# A helical minibinder against an Acrobeloides nanus globin domain

The surface covered by the binder was a largely helical face of a globin family profile domain-containing protein from Acrobeloides nanus, where aromatic and aliphatic side chains lay among charged ones. All structures and binding effects described here were computed, and none was measured.

Target sequence: MNSLSKYLYNIGERHVKFAARGFKPEYWDIFQDAIEYSLTDHIATLEDFDEKQKADAIAAWRKLALYVITHLKRGFNDLMAKENHHKH

Starting binder, 92 residues in four helices: SPSRRFWRRLFRAARRGDADRMIELLERSPDDPEILLSIFDLLMLIAFERYKRGGLSLEAFRELVRKLFASFFRALASGSVDEAYRSLIREL

Structure prediction before any mutation:
Amino acid sequence: MNSLSKYLYNIGERHVKFAARGFKPEYWDIFQDAIEYSLTDHIATLEDFDEKQKADAIAAWRKLALYVITHLKRGFNDLMAKENHHKH
Amino acid sequence: SPSRRFWRRLFRAARRGDADRMIELLERSPDDPEILLSIFDLLMLIAFERYKRGGLSLEAFRELVRKLFASFFRALASGSVDEAYRSLIREL
Repeated sequence: MNSLSKYLYNIGERHVKFAARGFKPEYWDIFQDAIEYSLTDHIATLEDFDEKQKADAIAAWRKLALYVITHLKRGFNDLMAKENHHKH
Repeated sequence: SPSRRFWRRLFRAARRGDADRMIELLERSPDDPEILLSIFDLLMLIAFERYKRGGLSLEAFRELVRKLFASFFRALASGSVDEAYRSLIREL
């Protein structure tokens, strides 16, 4: 496991304490959407990218966002399962 | 600077559609990737706490996260992680 994937897993784990405050697993989709949007929003302002380069960049960024969210969800879900069993 | 060189390389890889290279660059970033990702996580948590306090629909919550992430990303792409963080604090 590389250090990036390990760190993302740990961030996911830290969100388990917010589940009691109403943080739902579905909100990871909001995180993923925002990551994808951040590049798309920035790319729209760049004049040195042509339309094909913009489309390629957005597609590559979506793959990166998927990588990020996969490891975040893994950390969250793994610890949620463990702690839910302890809490009844 | 090392940070500016990282972002230049990242966008060059993105321009080519090379997601594997982008992940490799992020893993080896001279800026600590834990700090970078922690700030995005903080933005998500700030938005969540505002949503929990009420007054936001689920759609408004989604839009708030989008705006915070996009604002931070623009600052990050034009400067260092420290500059981006200071810019974000001014917006909160």

Each trial mutated the reference, meaning the best binder up to that point. Mutations always refer to the binder.

## Helix 3 and the adjoining helix 4

Trial 1 made Met44→Ile in helix 3, where the methionine lay against target Phe23, Tyr27 and Phe31. The variant scored far below the reference, and no reliable complex was modelled. A shorter, branched side chain may have fitted this aromatic patch poorly in the arrangement of the starting design.

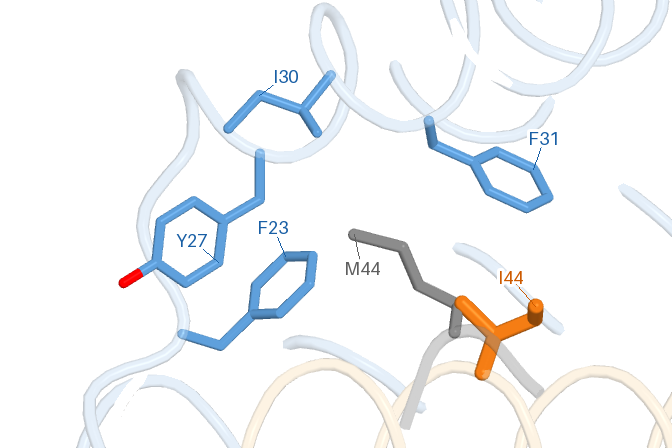
Met44→Ile near target Phe23, Tyr27, Ile30 and Phe31, with the old side chain in gray, the new one in orange and target residues in blue. Only one of the repeated predictions is pictured each time, with dashes for its possible hydrogen bonds; the description keeps to bonds found in a majority of the models.

Trial 2 introduced Pro33→Met, replacing a helix 3 proline that only grazed target Leu4 and Tyr7. It outperformed the starting design in silico and became the reference. Met33 rested on target Leu4, suggesting that a longer nonpolar side chain covered surface that proline could hardly reach. Contacts also shifted farther away: binder Met44 exchanged target Phe23 for Trp28, binder Phe48 reached target Phe18, and binder Tyr51 hydrogen-bonded to target Tyr27. The gain may therefore have been partly indirect.

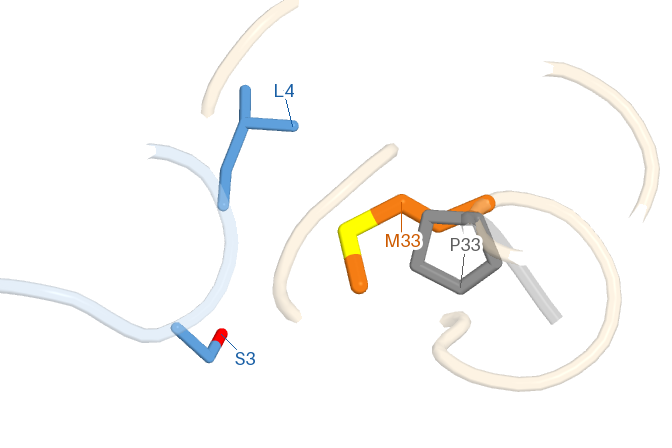
Pro33→Met beside target Ser3 and Leu4.

Trial 3 combined Leu36→Phe/Lys52→Glu in helix 3. Leu36 had no consistent target contact, and Lys52 brushed target Arg21. The pair was predicted to bind more weakly. Glu52 formed a salt bridge with Arg21, while Phe36 stayed off the target. These contacts did not explain the loss, and neither mutation was tested alone.

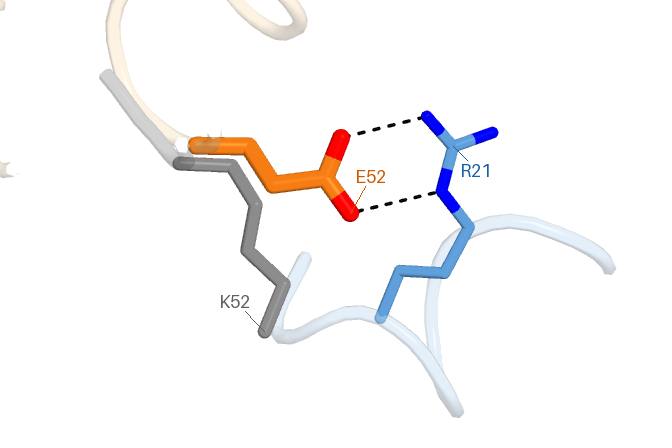
Lys52→Glu next to target Arg21.

In trial 4, the mutations were Leu45→Thr/Arg74→Glu. Leu45 in helix 3 leaned on target Phe18, and Arg74 in helix 4 formed a salt bridge with target Asp41. The calculation favored the variant, and both mutations were carried forward. Thr45 only skimmed target His15 and Phe18, and Glu74 had no lasting partner. However, binder Met33 now reached target Tyr7, and binder Met44 reached target Leu72. Better seating of helix 3 might have outweighed the lost contacts, though the credit could not be divided between the mutations.

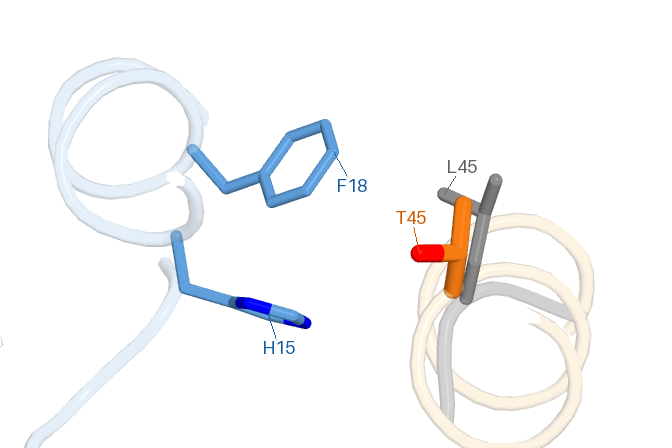
Leu45→Thr with target His15 and Phe18.

Trial 5 tested Glu49→Gln/Ala70→Ser. Glu49 in helix 3 made a salt bridge to target Arg21, while Ala70 in helix 4 was in marginal contact with target Ser38. Predicted binding was about the same, and the reference was kept. Gln49 lost the bridge and grazed target Phe18, Ser70 grazed target Tyr37 and Ser38, and binder Thr45 settled against Phe18. The bridge appeared dispensable, or else its loss was offset.

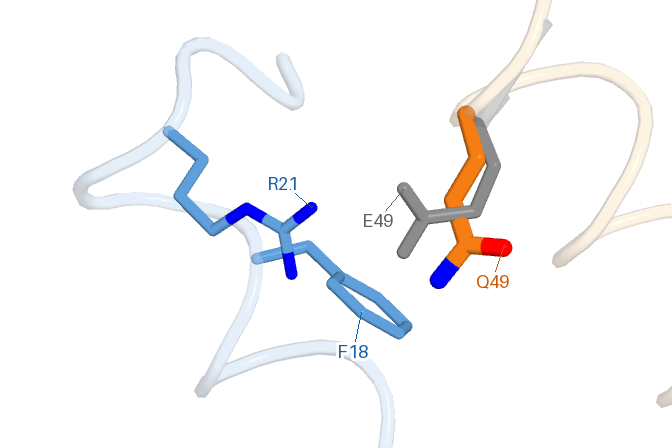
Glu49→Gln near target Phe18 and Arg21.

## The aromatic patch and the interface rim

Trial 6 paired Phe48→Val/Arg62→Ile. Phe48 in helix 3 nestled among target Phe18, Arg21, Gly22, Phe23 and Tyr27, and Arg62 in helix 4 lay against target Ile30. The variant was strongly disfavored by the calculation, which could not place it with confidence. Valine probably left much of the ring's space empty, although the change at position 62 may also have contributed.

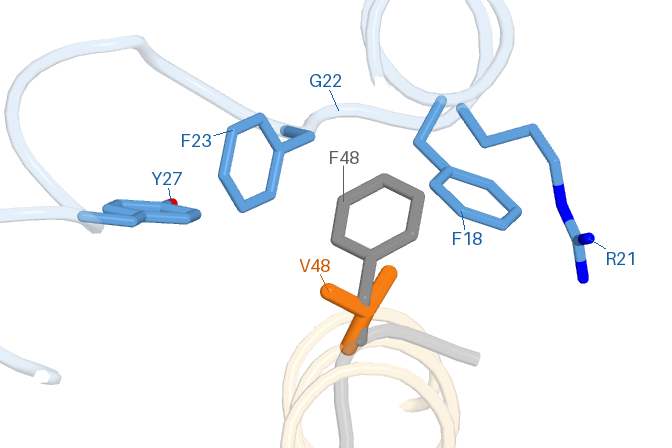
Phe48→Val among target Phe18, Arg21, Gly22, Phe23 and Tyr27.

Gly17→Arg/Glu49→Phe followed in trial 7. Gly17, in the loop between helices 1 and 2, lightly touched target Asp56 and Ala60, and Glu49 paired with target Arg21. This design was predicted to bind much worse and had no dependable binding mode. Since the salt bridge had been lost without penalty in trial 5, likelier causes were the bulk of phenylalanine or the removal of glycine, which permits backbone angles that strain other residues.

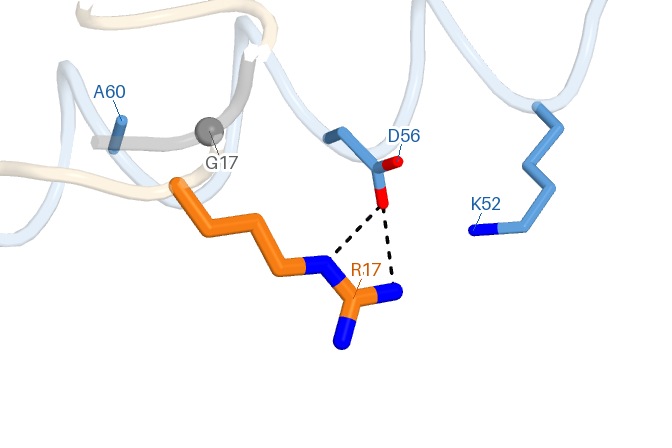
Gly17→Arg near target Lys52, Asp56 and Ala60.

Trial 8 applied Met44→Ile to the updated reference, in which Met44 contacted target Trp28, Phe31 and Leu72. The variant scored about level with the reference and was not adopted. Ile44 kept Trp28 and Phe31, gave up Leu72, and gained target His15 and Phe23, while binder Phe40 reached target Val68. The contrast with trial 1 suggested that tolerance for isoleucine depended on the rest of the binder, perhaps on how helix 3 sat against the target.

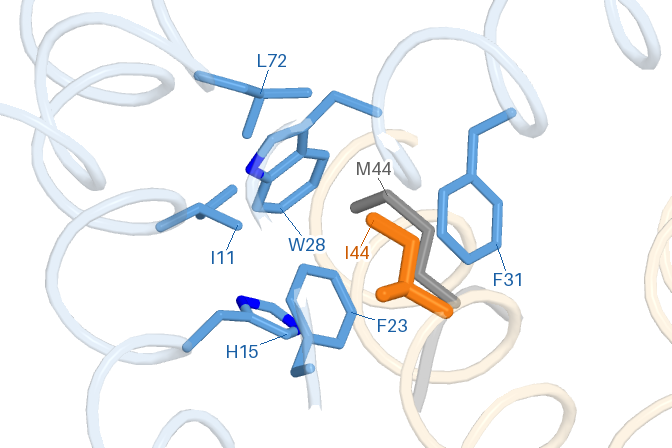
Met44→Ile with target Ile11, His15, Phe23, Trp28, Phe31 and Leu72.

Trial 9 made Glu27→Ser/Val65→Trp. Glu27 in helix 2 hydrogen-bonded to target Asn2 and touched Leu4, while Val65 in helix 4 fitted against target Ile30, Phe31 and Ala34. The variant underperformed badly in silico, and its placement was uncertain. Tryptophan may have been too large for the space that valine occupied, and serine may have been too short to reach the target's N-terminus.

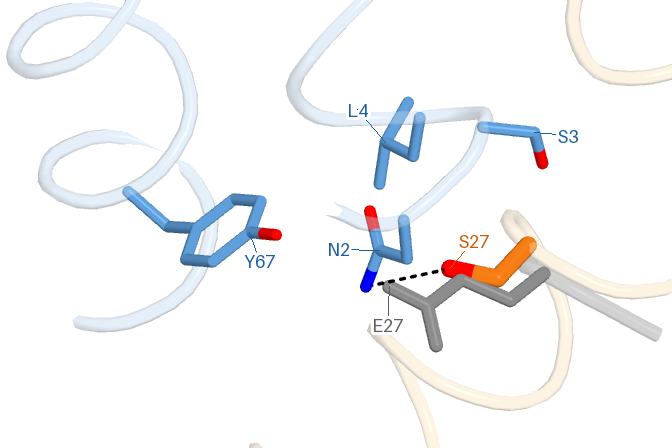
Glu27→Ser beside target Asn2, Ser3, Leu4 and Tyr67.

Trial 10 brought together Tyr51→Thr/Glu74→Asp. Tyr51 in helix 3 both rested on and hydrogen-bonded to target Tyr27, whereas Glu74 had no regular contact. Much weaker binding was predicted. Thr51 no longer engaged the target, although Asp74 gained a hydrogen bond to target His42. Binder Val65 and Phe69 lost target Ile30 and Ala34, respectively, and binder Lys52 came close to the like-charged target Arg21. Removing the tyrosine's ring and hydroxyl was a plausible cause, but it was not isolated.

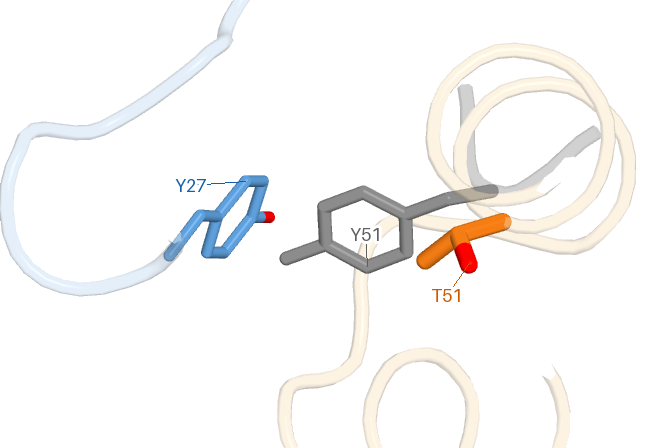
Tyr51→Thr opposite target Tyr27.

In trial 11, Gly17→Tyr/Leu58→Pro altered two peripheral residues. Gly17 skimmed target Asp56 and Ala60, and Leu58 in helix 4 skimmed target Tyr27 and Ile30. The design scored far below the reference and yielded no trustworthy complex. With so little direct contact to lose, the backbone was a suspect: the loop again lacked its glycine, and proline can disturb a helix.

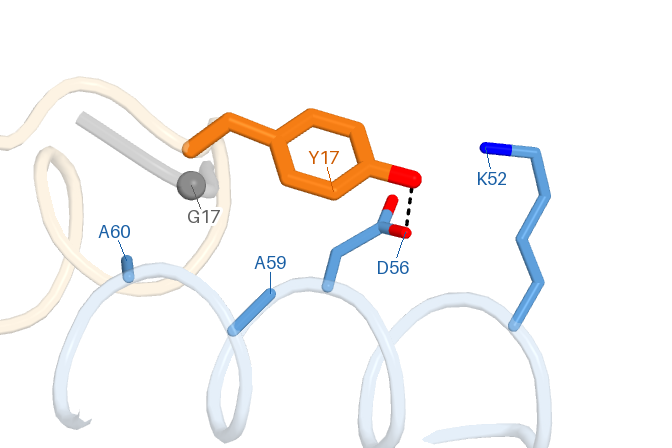
Gly17→Tyr near target Lys52, Asp56, Ala59 and Ala60.

Trial 12 tested Glu27→Arg/Phe48→Met. Glu27 contacted target Asn2 and Leu4, and Phe48 occupied the site between target Phe18 and Tyr27. The calculation heavily disfavored the pair and left its position on the target unresolved. As in trial 6, a nonpolar replacement may have been unable to stand in for the flat ring of Phe48. Reversing the charge at position 27 was another possible cause.

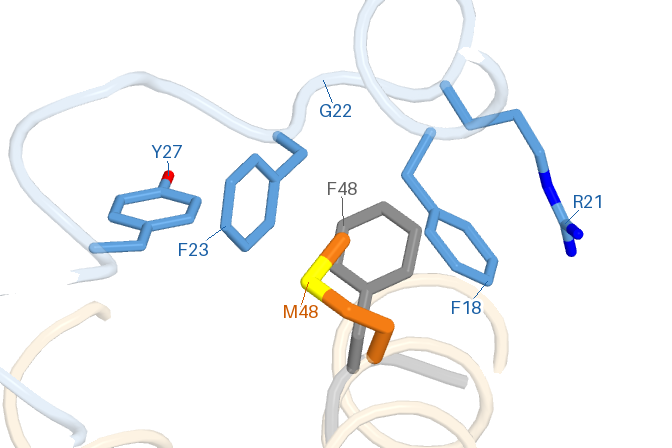
Phe48→Met among target Phe18, Arg21, Gly22, Phe23 and Tyr27.

## Helix 4 and the flanking hydrophobic patches

Trial 13 changed helix 4 with Arg66→Glu/Ala70→Val. Arg66 lay along target Ala34 and Tyr37, and Ala70 just reached target Ser38. The variant was predicted to bind far more weakly, with no convincing docked structure. Glutamate may have covered Tyr37 poorly or been repelled by target Asp33, an arginine partner in the starting design. Valine may also have crowded a spot where the smaller serine had been tolerated.

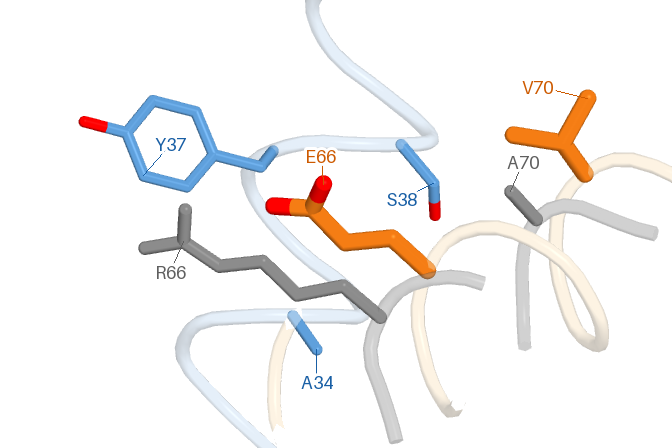
Arg66→Glu/Ala70→Val facing target Ala34, Tyr37 and Ser38.

Trial 14 made Arg15→Asn in helix 1, where the arginine contacted target Phe49 and Gln53. The calculation found little difference, so the reference stayed. Asn15 kept the contact with Phe49 alone. Elsewhere, binder Lys52 gained a hydrogen bond to the backbone of target Arg21 and binder Glu74 gained one to target His42, while binder Glu27 lost its bond to target Asn2. Neither the length nor the charge of Arg15 seemed essential.

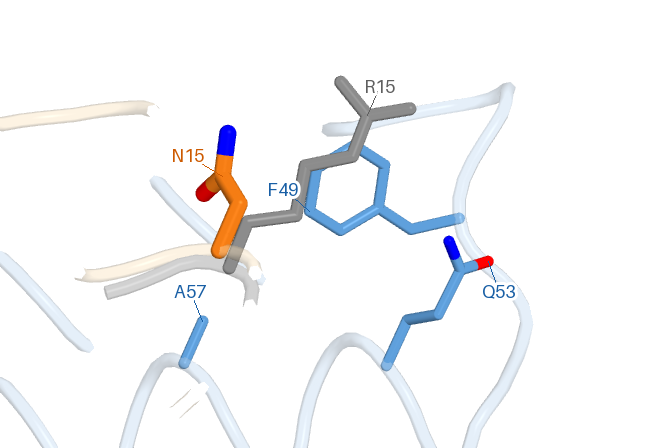
Arg15→Asn beside target Phe49, Gln53 and Ala57.

Trial 15 placed two tryptophans in the binder, Glu49→Trp/Phe61→Trp. Glu49 bridged to target Arg21, and Phe61 in helix 4 pressed against target Tyr27, Ile30 and Phe31. The variant underperformed by a wide margin in silico and could not be reliably docked. The larger ring may have overfilled the site at position 61, and an aromatic residue at position 49 had also accompanied the drop in trial 7.

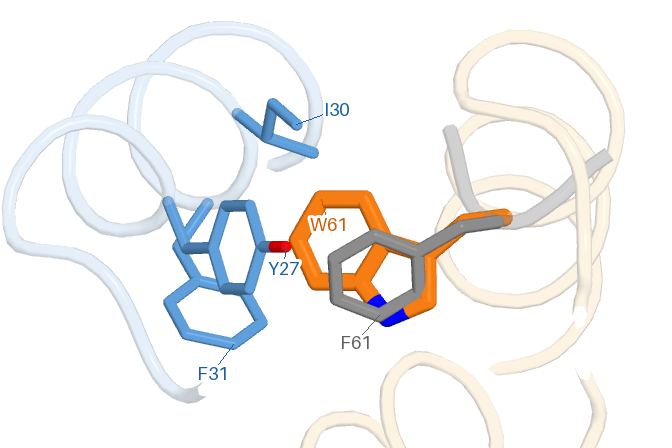
Phe61→Trp near target Tyr27, Ile30 and Phe31, with the variant laid onto the earlier design's pose.

Trial 16 shortened one helix 3 side chain with Leu37→Ala. The leucine sat against target Leu4, Tyr7 and Leu8. Predicted binding was much worse. Ala37 lost those partners and only brushed target Ile11, and binder Phe69 lost contact with target Ala34. Because the mutation stood alone, it gave clear support for the importance of Leu37, most likely as nonpolar filling for this patch.

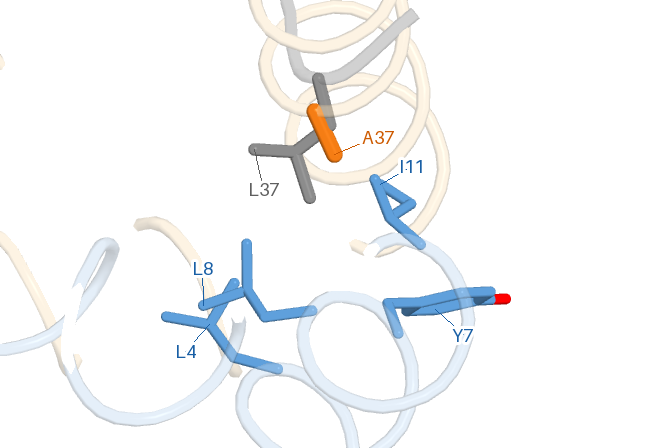
Leu37→Ala with target Leu4, Tyr7, Leu8 and Ile11.

Trial 17 combined Met44→Phe/Phe61→Ile. Met44 touched target Trp28, Phe31 and Leu72, while Phe61 touched target Tyr27, Ile30 and Phe31. The design scored far below the reference, without a credible bound arrangement. A rigid ring at position 44 may have crowded the target, while isoleucine at position 61 may have left a gap. Their shared partner, Phe31, could have been affected by both.

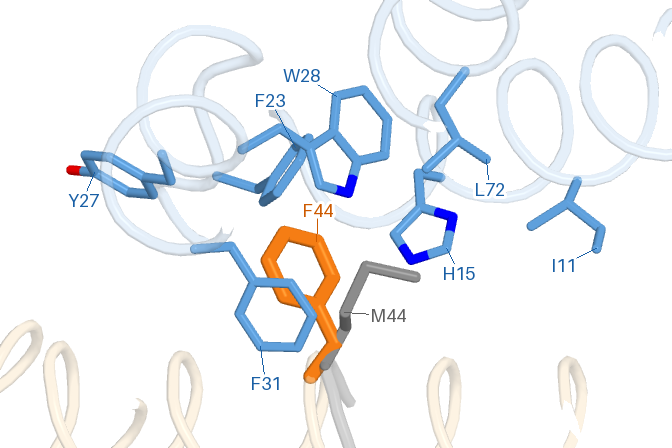
Met44→Phe among target Ile11, His15, Phe23, Tyr27, Trp28, Phe31 and Leu72.

## What the target surface favored

The best design came from trial 4 and carried Pro33→Met/Leu45→Thr/Arg74→Glu. It was predicted to bind better than the starting design, and its interface was modelled with confidence.

Final binder: SPSRRFWRRLFRAARRGDADRMIELLERSPDDMEILLSIFDLLMTIAFERYKRGGLSLEAFRELVRKLFASFFEALASGSVDEAYRSLIREL

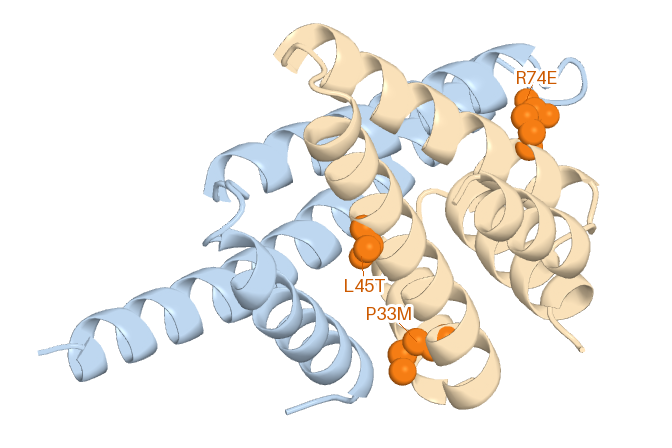
The final complex, with the target in pale blue, the binder in pale orange and the side chains that differ from the start as orange spheres.

The predictions favored broad nonpolar coverage by helices 3 and 4. The clearest evidence, from single mutations, supported binder Met33 and Leu37 against the patch around target Leu4 and Tyr7. Binder position 44, facing target Trp28 and Phe31, suited methionine and accepted isoleucine only in the later background.

Paired mutations suggested, less firmly, keeping binder Phe48 between target Phe18 and Tyr27, Tyr51 for its ring and hydrogen bond to target Tyr27, and Phe61 and the compact Val65 against target Ile30 and Phe31. They also supported keeping binder Gly17, Glu27 and Arg66, with a small residue at position 70. Binder Phe69 and Phe73 covered target Ile35 and its neighbors but were never varied.

Individual salt bridges seemed to matter less, and binder positions 15 and 49 accepted neutral amides. The calculations argued against shrinking Leu37, resizing the well-fitted aromatic residues, putting large rings at binder positions 17, 44, 49 or 65, and introducing proline at position 58.